Client: The target is a PTS EIIB type-3 domain-containing protein from Actinomycetes.

Target sequence: MEILVVCGAGASSTFVAQRLKQAMRSSGVPYAVRAGNQASLLHDLDSADLILLGPHLADSLEDIRGLTEPAGTQVRLLPEDIYTDLEGTSALALILEALPMPDVAAAASTRKGLS

Starting minibinder: SMSAEELRRFLREAKRQVRALMRELRRFIRRTGNRLAKFLLRQSGILIDYMDRVEEEAEKYSEAERAAIAEQIRLAIAAFQRYFRRLQAQ

Backbone model:
């Protein structure tokens, strides 16, 4: 599973991707994450199973979905407060919703109830 | 491996190619009103701006970095052409 994070600026994509990688390692989620940028966006679409768009790209969401539809790539908009998500947990929850692994998704819900 | 002068030459040629594609995109948009073509046009402008920035700062990269940037740009142009052809076929 390949996840692409694209925000308006390349640096912000890198920070979100890094936080998400840390959350995935901590939760045992085996997906690959990389930061993209707008200059190479069209090329990067070809290799992603899930695209996470920064909130400033909301107007592009349907356009990107239209380009990726033949490949079945999932596209999700990151929440407006993504840059304050220092632990990457909101981004991780979005990924698990879009690309559920039954055991991982069930474990996340159960962990909340069992702790 | 790529010198700064080689990268600048590549960028001038790449920008000419993208601008030609932008002219065809504008013609297509005028005829069809296609929303995805408008998005492609916006993305092509971002690519031009990036190439302008790389050209201005070409000396700041290593030869290996310049070669990687040129390859990234080649791939971006190829993807742009691929998506535009798909829209034209609809």
């Amino acid at each position: 599973m390949e996840i692409l994070v694209v925000c308006g600026a390349g640096a912000s994509s890198t920070f979100v991707a890094q936080r998400l990688k840390q959350a995935m390692r901590s939760s045992g989620v085996p997906y690959a994450v990389r930061a993209g940028n707008q200059a190479s966006l069209l090329h990067d679409l070809d290799s992603a199973d899930l695209i996470l768009l920064g909130p400033h790209l909301a107007d592009s969401l349907e356009d990107i979905r239209g380009l990726t539809e033949p490949a079945g790539t999932q596209v999700r908009l990151l929440p407006e407060d993504i840059y304050t998500d220092l632990e990457g947990t909101s981004a991780l929850a979005l990924i698990l919703e879009a690309l559920p692994m039954p055991d991982v998704a069930a474990a996340a819900s159960t962990r909340k109830g069992l702790s | 491996s790529m010198s700064a002068e080689e990268l600048r030459r590549f960028l001038r040629e790449a920008k000419r190619q993208v601008r030609a594609l932008m002219r065809e995109l504008r013609r297509f948009i005028r005829r069809t009103g296609n929303r995805l073509a408008k998005f492609l046009l916006r993305q092509s402008g971002i690519l031009i701006d990036y190439m302008d920035r790389v050209e201005e700062e070409a000396e700041k990269y290593s030869e290996a970095e310049r070669a990687a940037i040129a390859e990234q740009i080649r791939l971006a142009i190829a993807a742009f052409q691929r998506y535009f052809r798909r829209l034209q076929a609809q």

Consultant: All the structures and outcomes here are computed predictions, judged at the binding interface, rather than measurements.

Client: Binder F39, on helix 2, rests against target D63, I64 and L67. What does F39Y do?

Consultant: It ranks worse, so the starting design remains the reference, meaning the best so far. The variant has no reliable predicted pose. Tyrosine adds only a hydroxyl, which may be costly to bury beside nonpolar side chains.

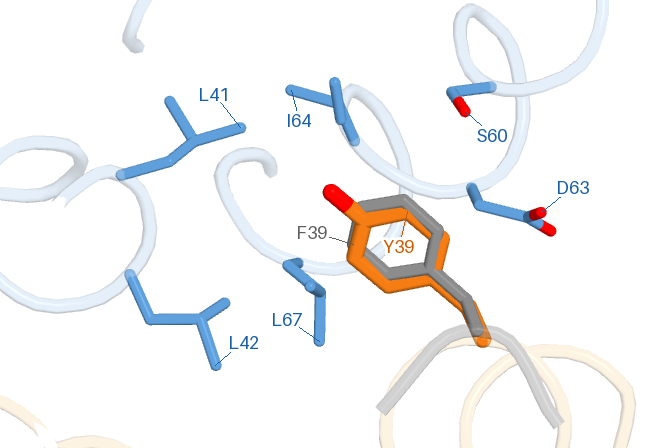
Binder F39Y near target D63, I64 and L67, with the old side chain gray, the new one orange and target residues blue. The close-ups each come from a single predicted structure, whose polar contacts are dashed; the text counts only contacts that most of the models share.

Client: What about L40V with Q72K? Binder L40 contacts target L42, while Q72, on helix 3, grazes target N37 and S40.

Consultant: This variant ranks far better and becomes the reference. V40 meets target L67, K72 only brushes target N37, and binder R86 gains a salt bridge to target D46. The smaller valine may let the helices settle differently, but neither mutation can be credited alone.

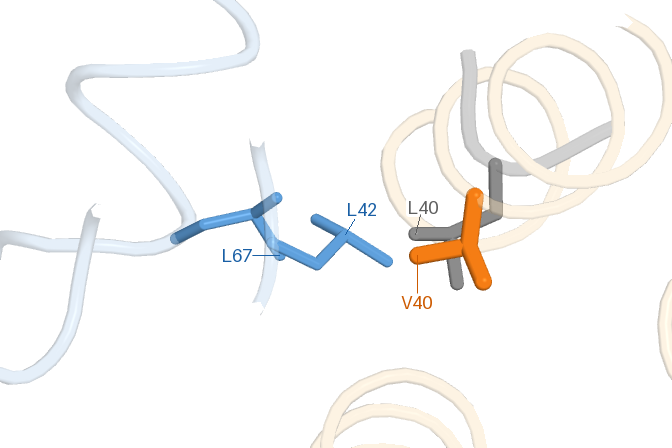
Binder L40V with target L42 and L67.

Client: Binder Q43 lies against target L42, and A76 skims target A39, S40 and H43. How does Q43Y with A76H fare?

Consultant: It is predicted to bind far worse, and cannot be placed with confidence. Both mutations introduce rings, so crowding is a plausible cause.

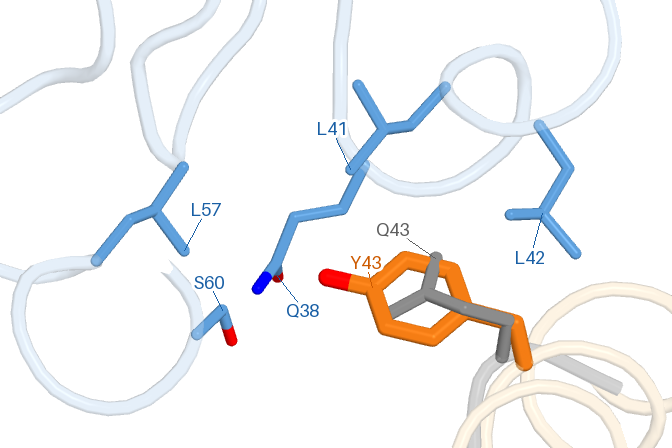
Binder Q43Y near target Q38, L41 and L42.

Client: And L36H with I46Q? On helix 2, L36 touches target D63, G66 and L67, and I46 touches target Q38.

Consultant: The pair ranks far worse. H36 hydrogen-bonds to target D63 and keeps G66 but loses L67, while Q46 hydrogen-bonds to target Q38. Polar groups must shed water to pair up, so the new bonds probably fail to repay the lost nonpolar packing.

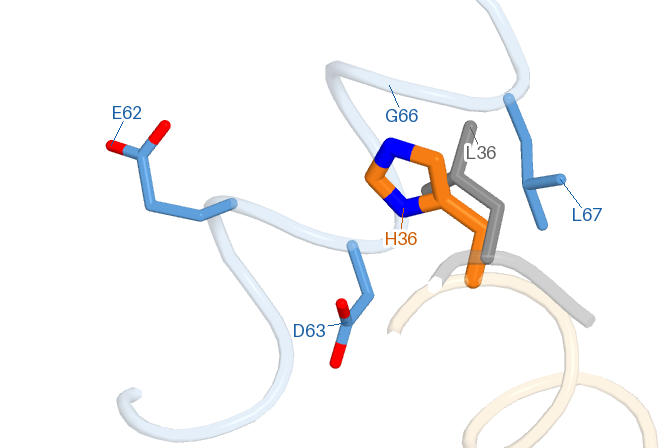
Binder L36H beside target D63, G66 and L67.

Client: Binder E56, on helix 2, has no consistent target partner. What happens with E56R?

Consultant: The ranking is about the same, and the reference stays. Arginine finds no partner either, which suggests this position is too remote for a charge reversal to matter.

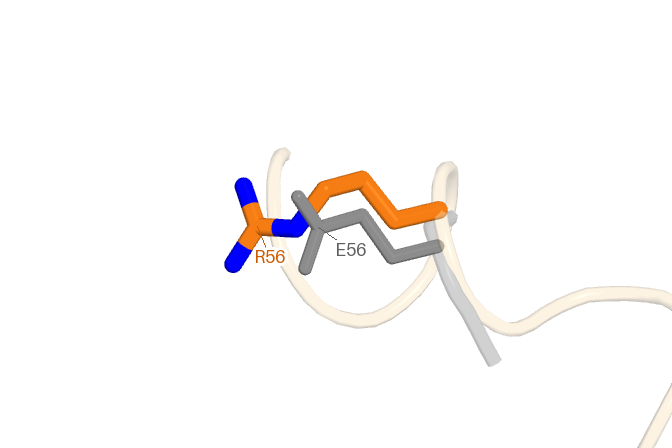
Binder E56R, with no target residue near enough to draw.

Client: Suppose R35N accompanies F39Y. Binder R35 forms a salt bridge with target D63, and in this reference F39 sits among target L41, S60, D63, I64 and L67.

Consultant: Predicted binding is far worse, with no dependable pose. F39Y is already unfavorable alone, and removing a positive charge beside target D63 may add to the damage, though the reference differs between those comparisons.

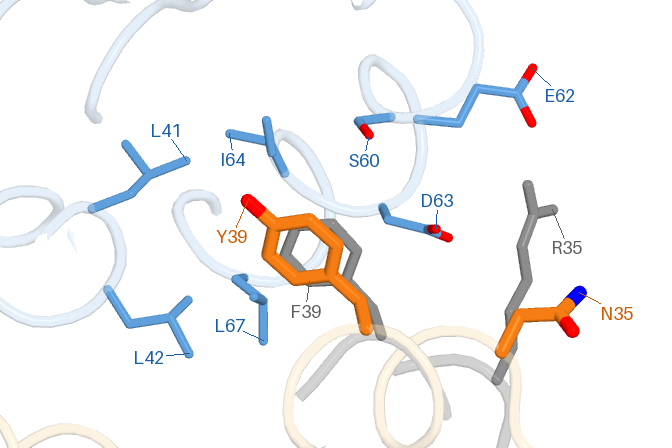
Binder F39Y and R35N near target D63, I64 and L67.

Client: How about F39L with R42N? F39 occupies that same pocket, and binder R42 also forms a salt bridge with target D63.

Consultant: That ranks far worse, and its placement is uncertain. Leucine is nonpolar but may not fill the space of a flat ring, while neutral asparagine cannot keep the salt bridge. Either loss could be responsible.

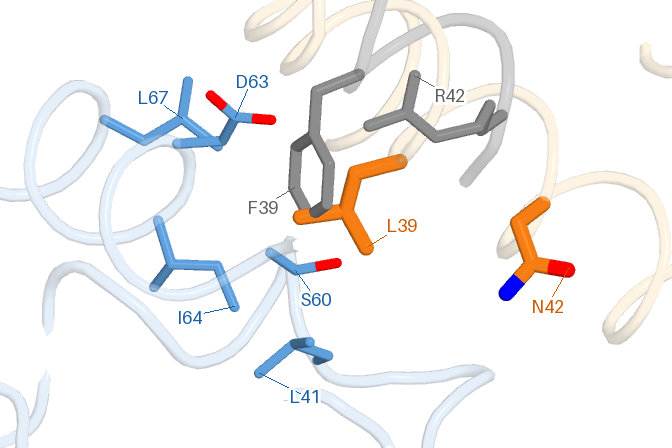
Binder F39L and R42N with target L41, S60, D63, I64 and L67.

Client: Binder R86, on helix 3, pairs its charge with target D46. What does R86K change?

Consultant: It ranks about level with the reference, so R86 stays. Lysine makes no lasting contact, and binder Y83 loses its packing against target L45 and D46. Those contacts apparently contribute little here.

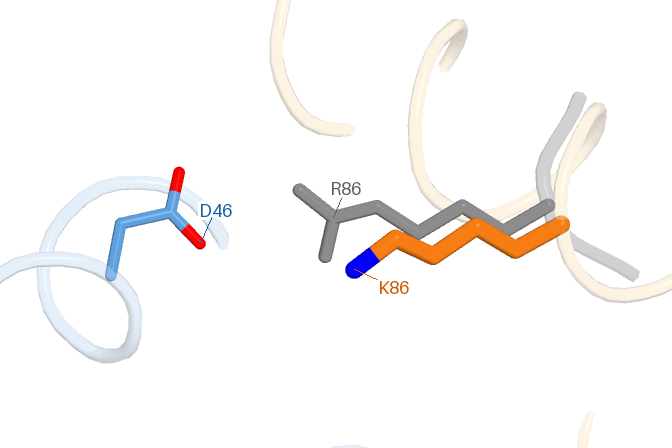
Binder R86K and target D46.

Client: What of F39R with I46S? These replace the binder's ring beside target I64 and L67 and its isoleucine against target Q38.

Consultant: The variant is predicted to bind far worse, and no trustworthy pose emerges. Arginine would put a charge in a largely nonpolar pocket, and serine offers little packing surface, so both may hurt.

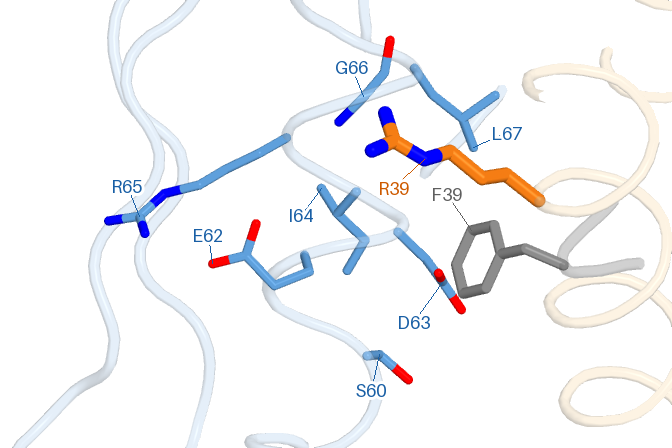
Binder F39R near target S60, D63, I64 and L67.

Client: Binder V40 contacts target L67, and K72 just reaches target N37. How do V40I and K72E do together?

Consultant: They rank far worse, without a reliable pose. Position 40 may have little room for anything larger than valine, or glutamate may be repelled by acidic target residues such as D44. This pair cannot separate the two ideas.

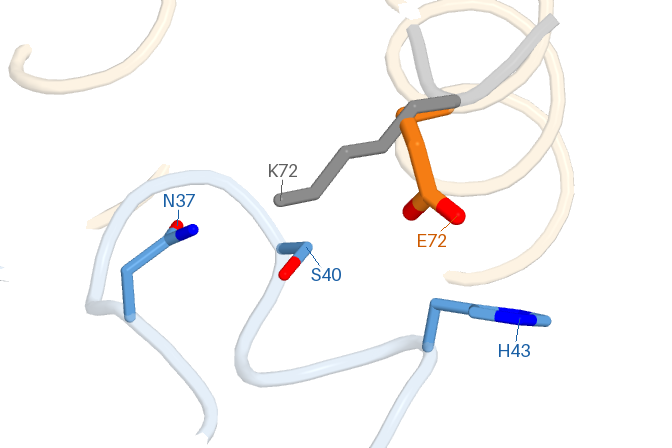
Binder K72E, laid onto the reference pose, near target N37, S40 and H43.

Client: And F39V with I46L, where F39 fills the pocket by target L41, I64 and L67, and I46 meets target Q38?

Consultant: This ranks far worse too, with no convincing placement. Both replacements are hydrophobic, so size and shape probably matter as well. Valine would leave much of the ring's space empty.

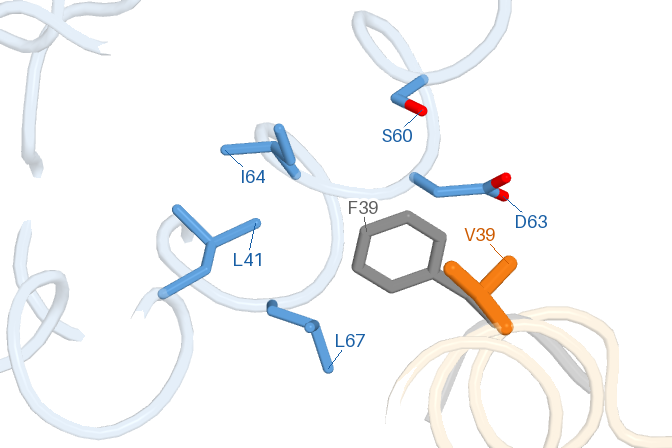
Binder F39V, overlaid on the reference pose, with target L41, I64 and L67.

Client: Binder F80, on helix 3, makes only glancing contact with target L42. What does F80D give?

Consultant: It ranks better and is carried forward as the reference. D80 still hardly reaches target L42. Binder V40 shifts from target L67 to L42, A76 settles against target S40, and Y83 loses target L45. Removing a bulky ring may let the binder reseat, since the aspartate's own contacts don't explain the gain.

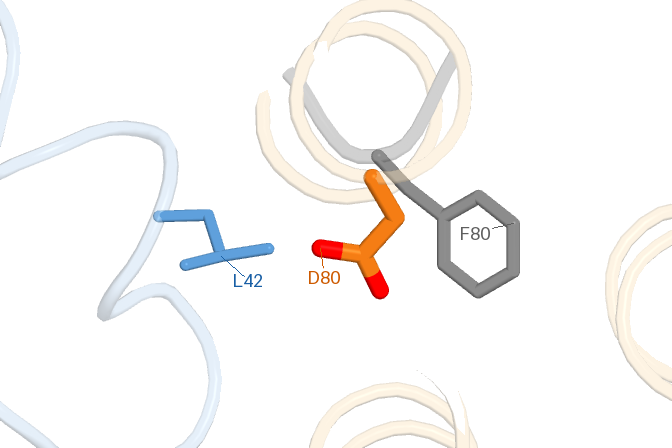
Binder F80D beside target L42.

Client: From there, what about F39R with D80M? F39 still sits against target I64, L67 and their neighbors, and D80 grazes target L42.

Consultant: Binding is predicted to be far worse, and the pose is unresolved. Both variants containing F39R fare badly, which points toward the lost ring, although a cost from methionine cannot be excluded.

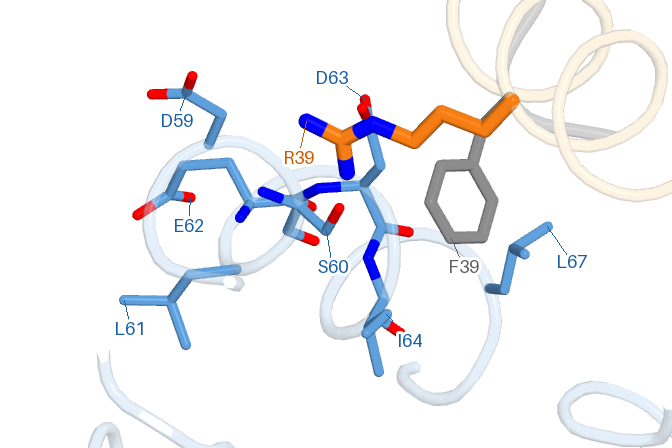
Binder F39R, superimposed on the reference pose, near target S60, D63, I64 and L67.

Client: Binder Y83 lies against target L42, D46 and L67, and hydrogen-bonds to that D46. What if Y83R comes with F39M in the pocket by target I64?

Consultant: The combination ranks far worse and gives no credible pose. It removes two aromatic rings that both contact target L67, and flexible replacements may cover that patch poorly.

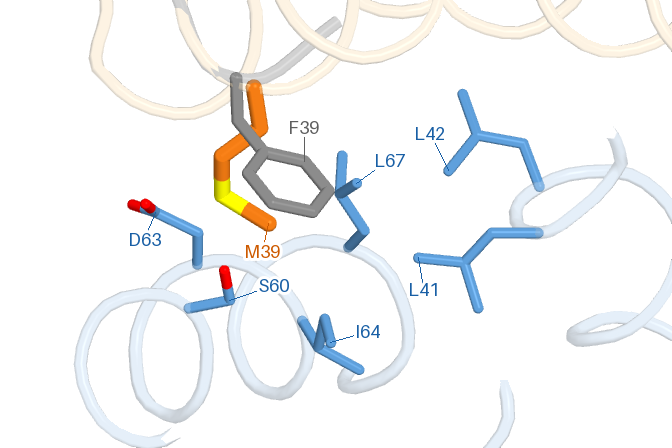
Binder F39M, laid onto the reference pose, among target L41, L42, I64 and L67.

Client: Binder A76 rests on target S40, while D80 is at the fringe of target L42. How does A76T with D80V compare?

Consultant: It is predicted to bind better and becomes the reference. Both positions keep their contacts, and binder K72 now packs against target S40 and H43. V40 returns from target L42 to L67, and Y83 loses its hydrogen bond to target D46. The compact, branched side chains may seat helix 3 more snugly, but their separate effects are unknown.

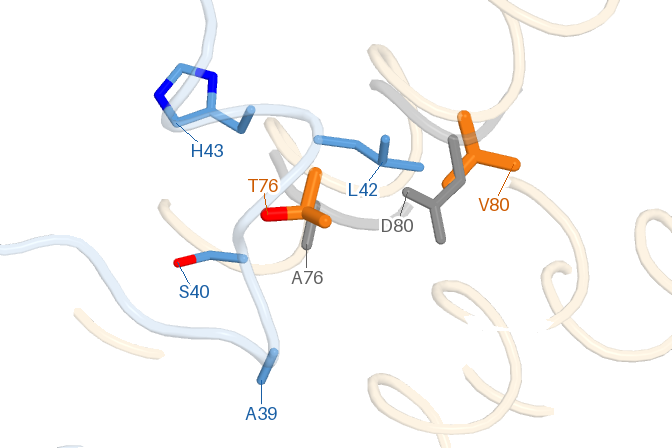
Binder A76T and D80V with target A39, S40, L42 and H43.

Client: Binder R82, on helix 3, makes a salt bridge to target D46. What follows from R82A?

Consultant: The ranking is essentially unchanged, and the reference keeps R82. Alanine has no stable contact with the target. The bridge seems dispensable, perhaps because water competes for both charges.

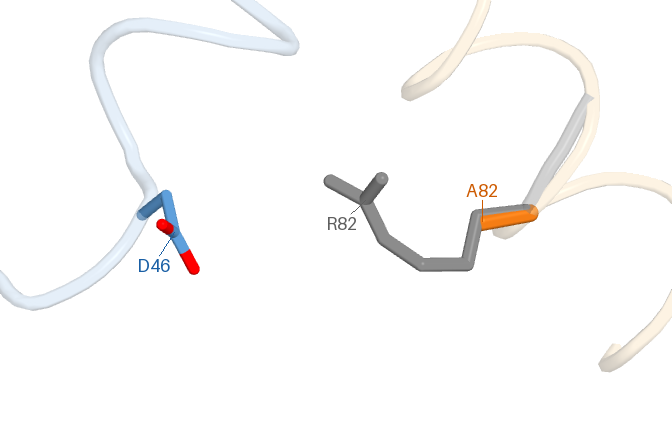
Binder R82A and target D46.

Client: What about T76H with Y83M? Binder T76 touches target S40, and Y83 touches target L42 and L67.

Consultant: That variant ranks far worse. H76 contacts target S40 and H43, while M83 keeps target L67 but trades L42 for L45. Binder R86 gains a salt bridge to target D46, yet binder F39 and Q43 both lose target L41, and K72 loses target S40. A bulkier residue at 76 or the missing ring at 83 may shift both helices.

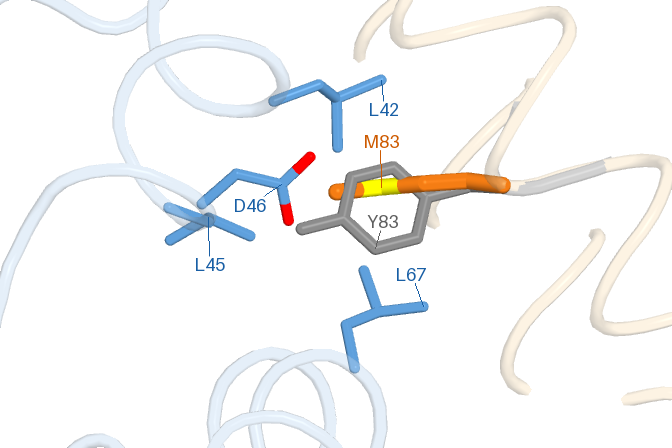
Binder Y83M near target L42, L45, D46 and L67.

Client: Which design is best overall?

Consultant: The one carrying L40V, Q72K, A76T and F80V relative to the start. It ranks far better than the starting design, and its interface is predicted with confidence.

Its sequence: SMSAEELRRFLREAKRQVRALMRELRRFIRRTGNRLAKFVLRQSGILIDYMDRVEEEAEKYSEAERAAIAEKIRLTIAAVQRYFRRLQAQ

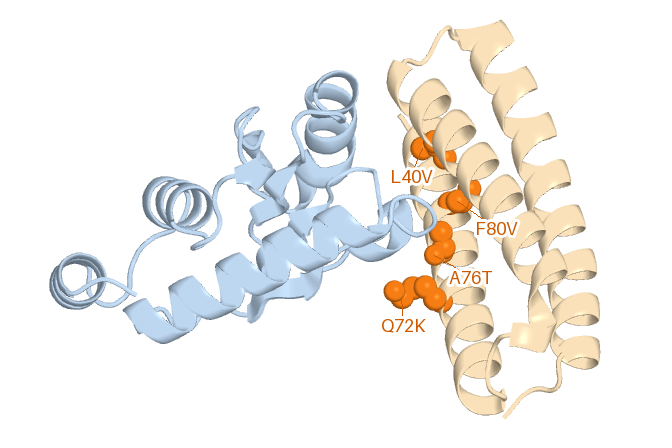
The whole final complex, with the target pale blue, the binder pale orange and side chains that differ from the start as orange spheres.

Client: So what does this target want from a binder?

Consultant: The predictions favor two helices covering the nonpolar surface around target L41, L42, I64 and L67. On binder helix 2, that means phenylalanine at 39, supported by aliphatic L36, V40 and I46, with R42 pairing with target D63 and Q43 hydrogen-bonding to the backbone of target Q38. Every variant replacing F39 ranks worse, although only tyrosine is tested alone.

On helix 3, they favor compact residues at 76 and 80, aromatic Y83 against target L42 and L67, and K72, which in the best design forms a salt bridge with target D44. Most of these preferences rest on paired mutations, so they are tentative. Binder positions 56, 82 and 86 each tolerate the substitution tried.

The predictions argue against losing the ring at binder 39 or 83, adding bulky rings at 43 or 76, and trading nonpolar packing at 36 and 46 for hydrogen bonds.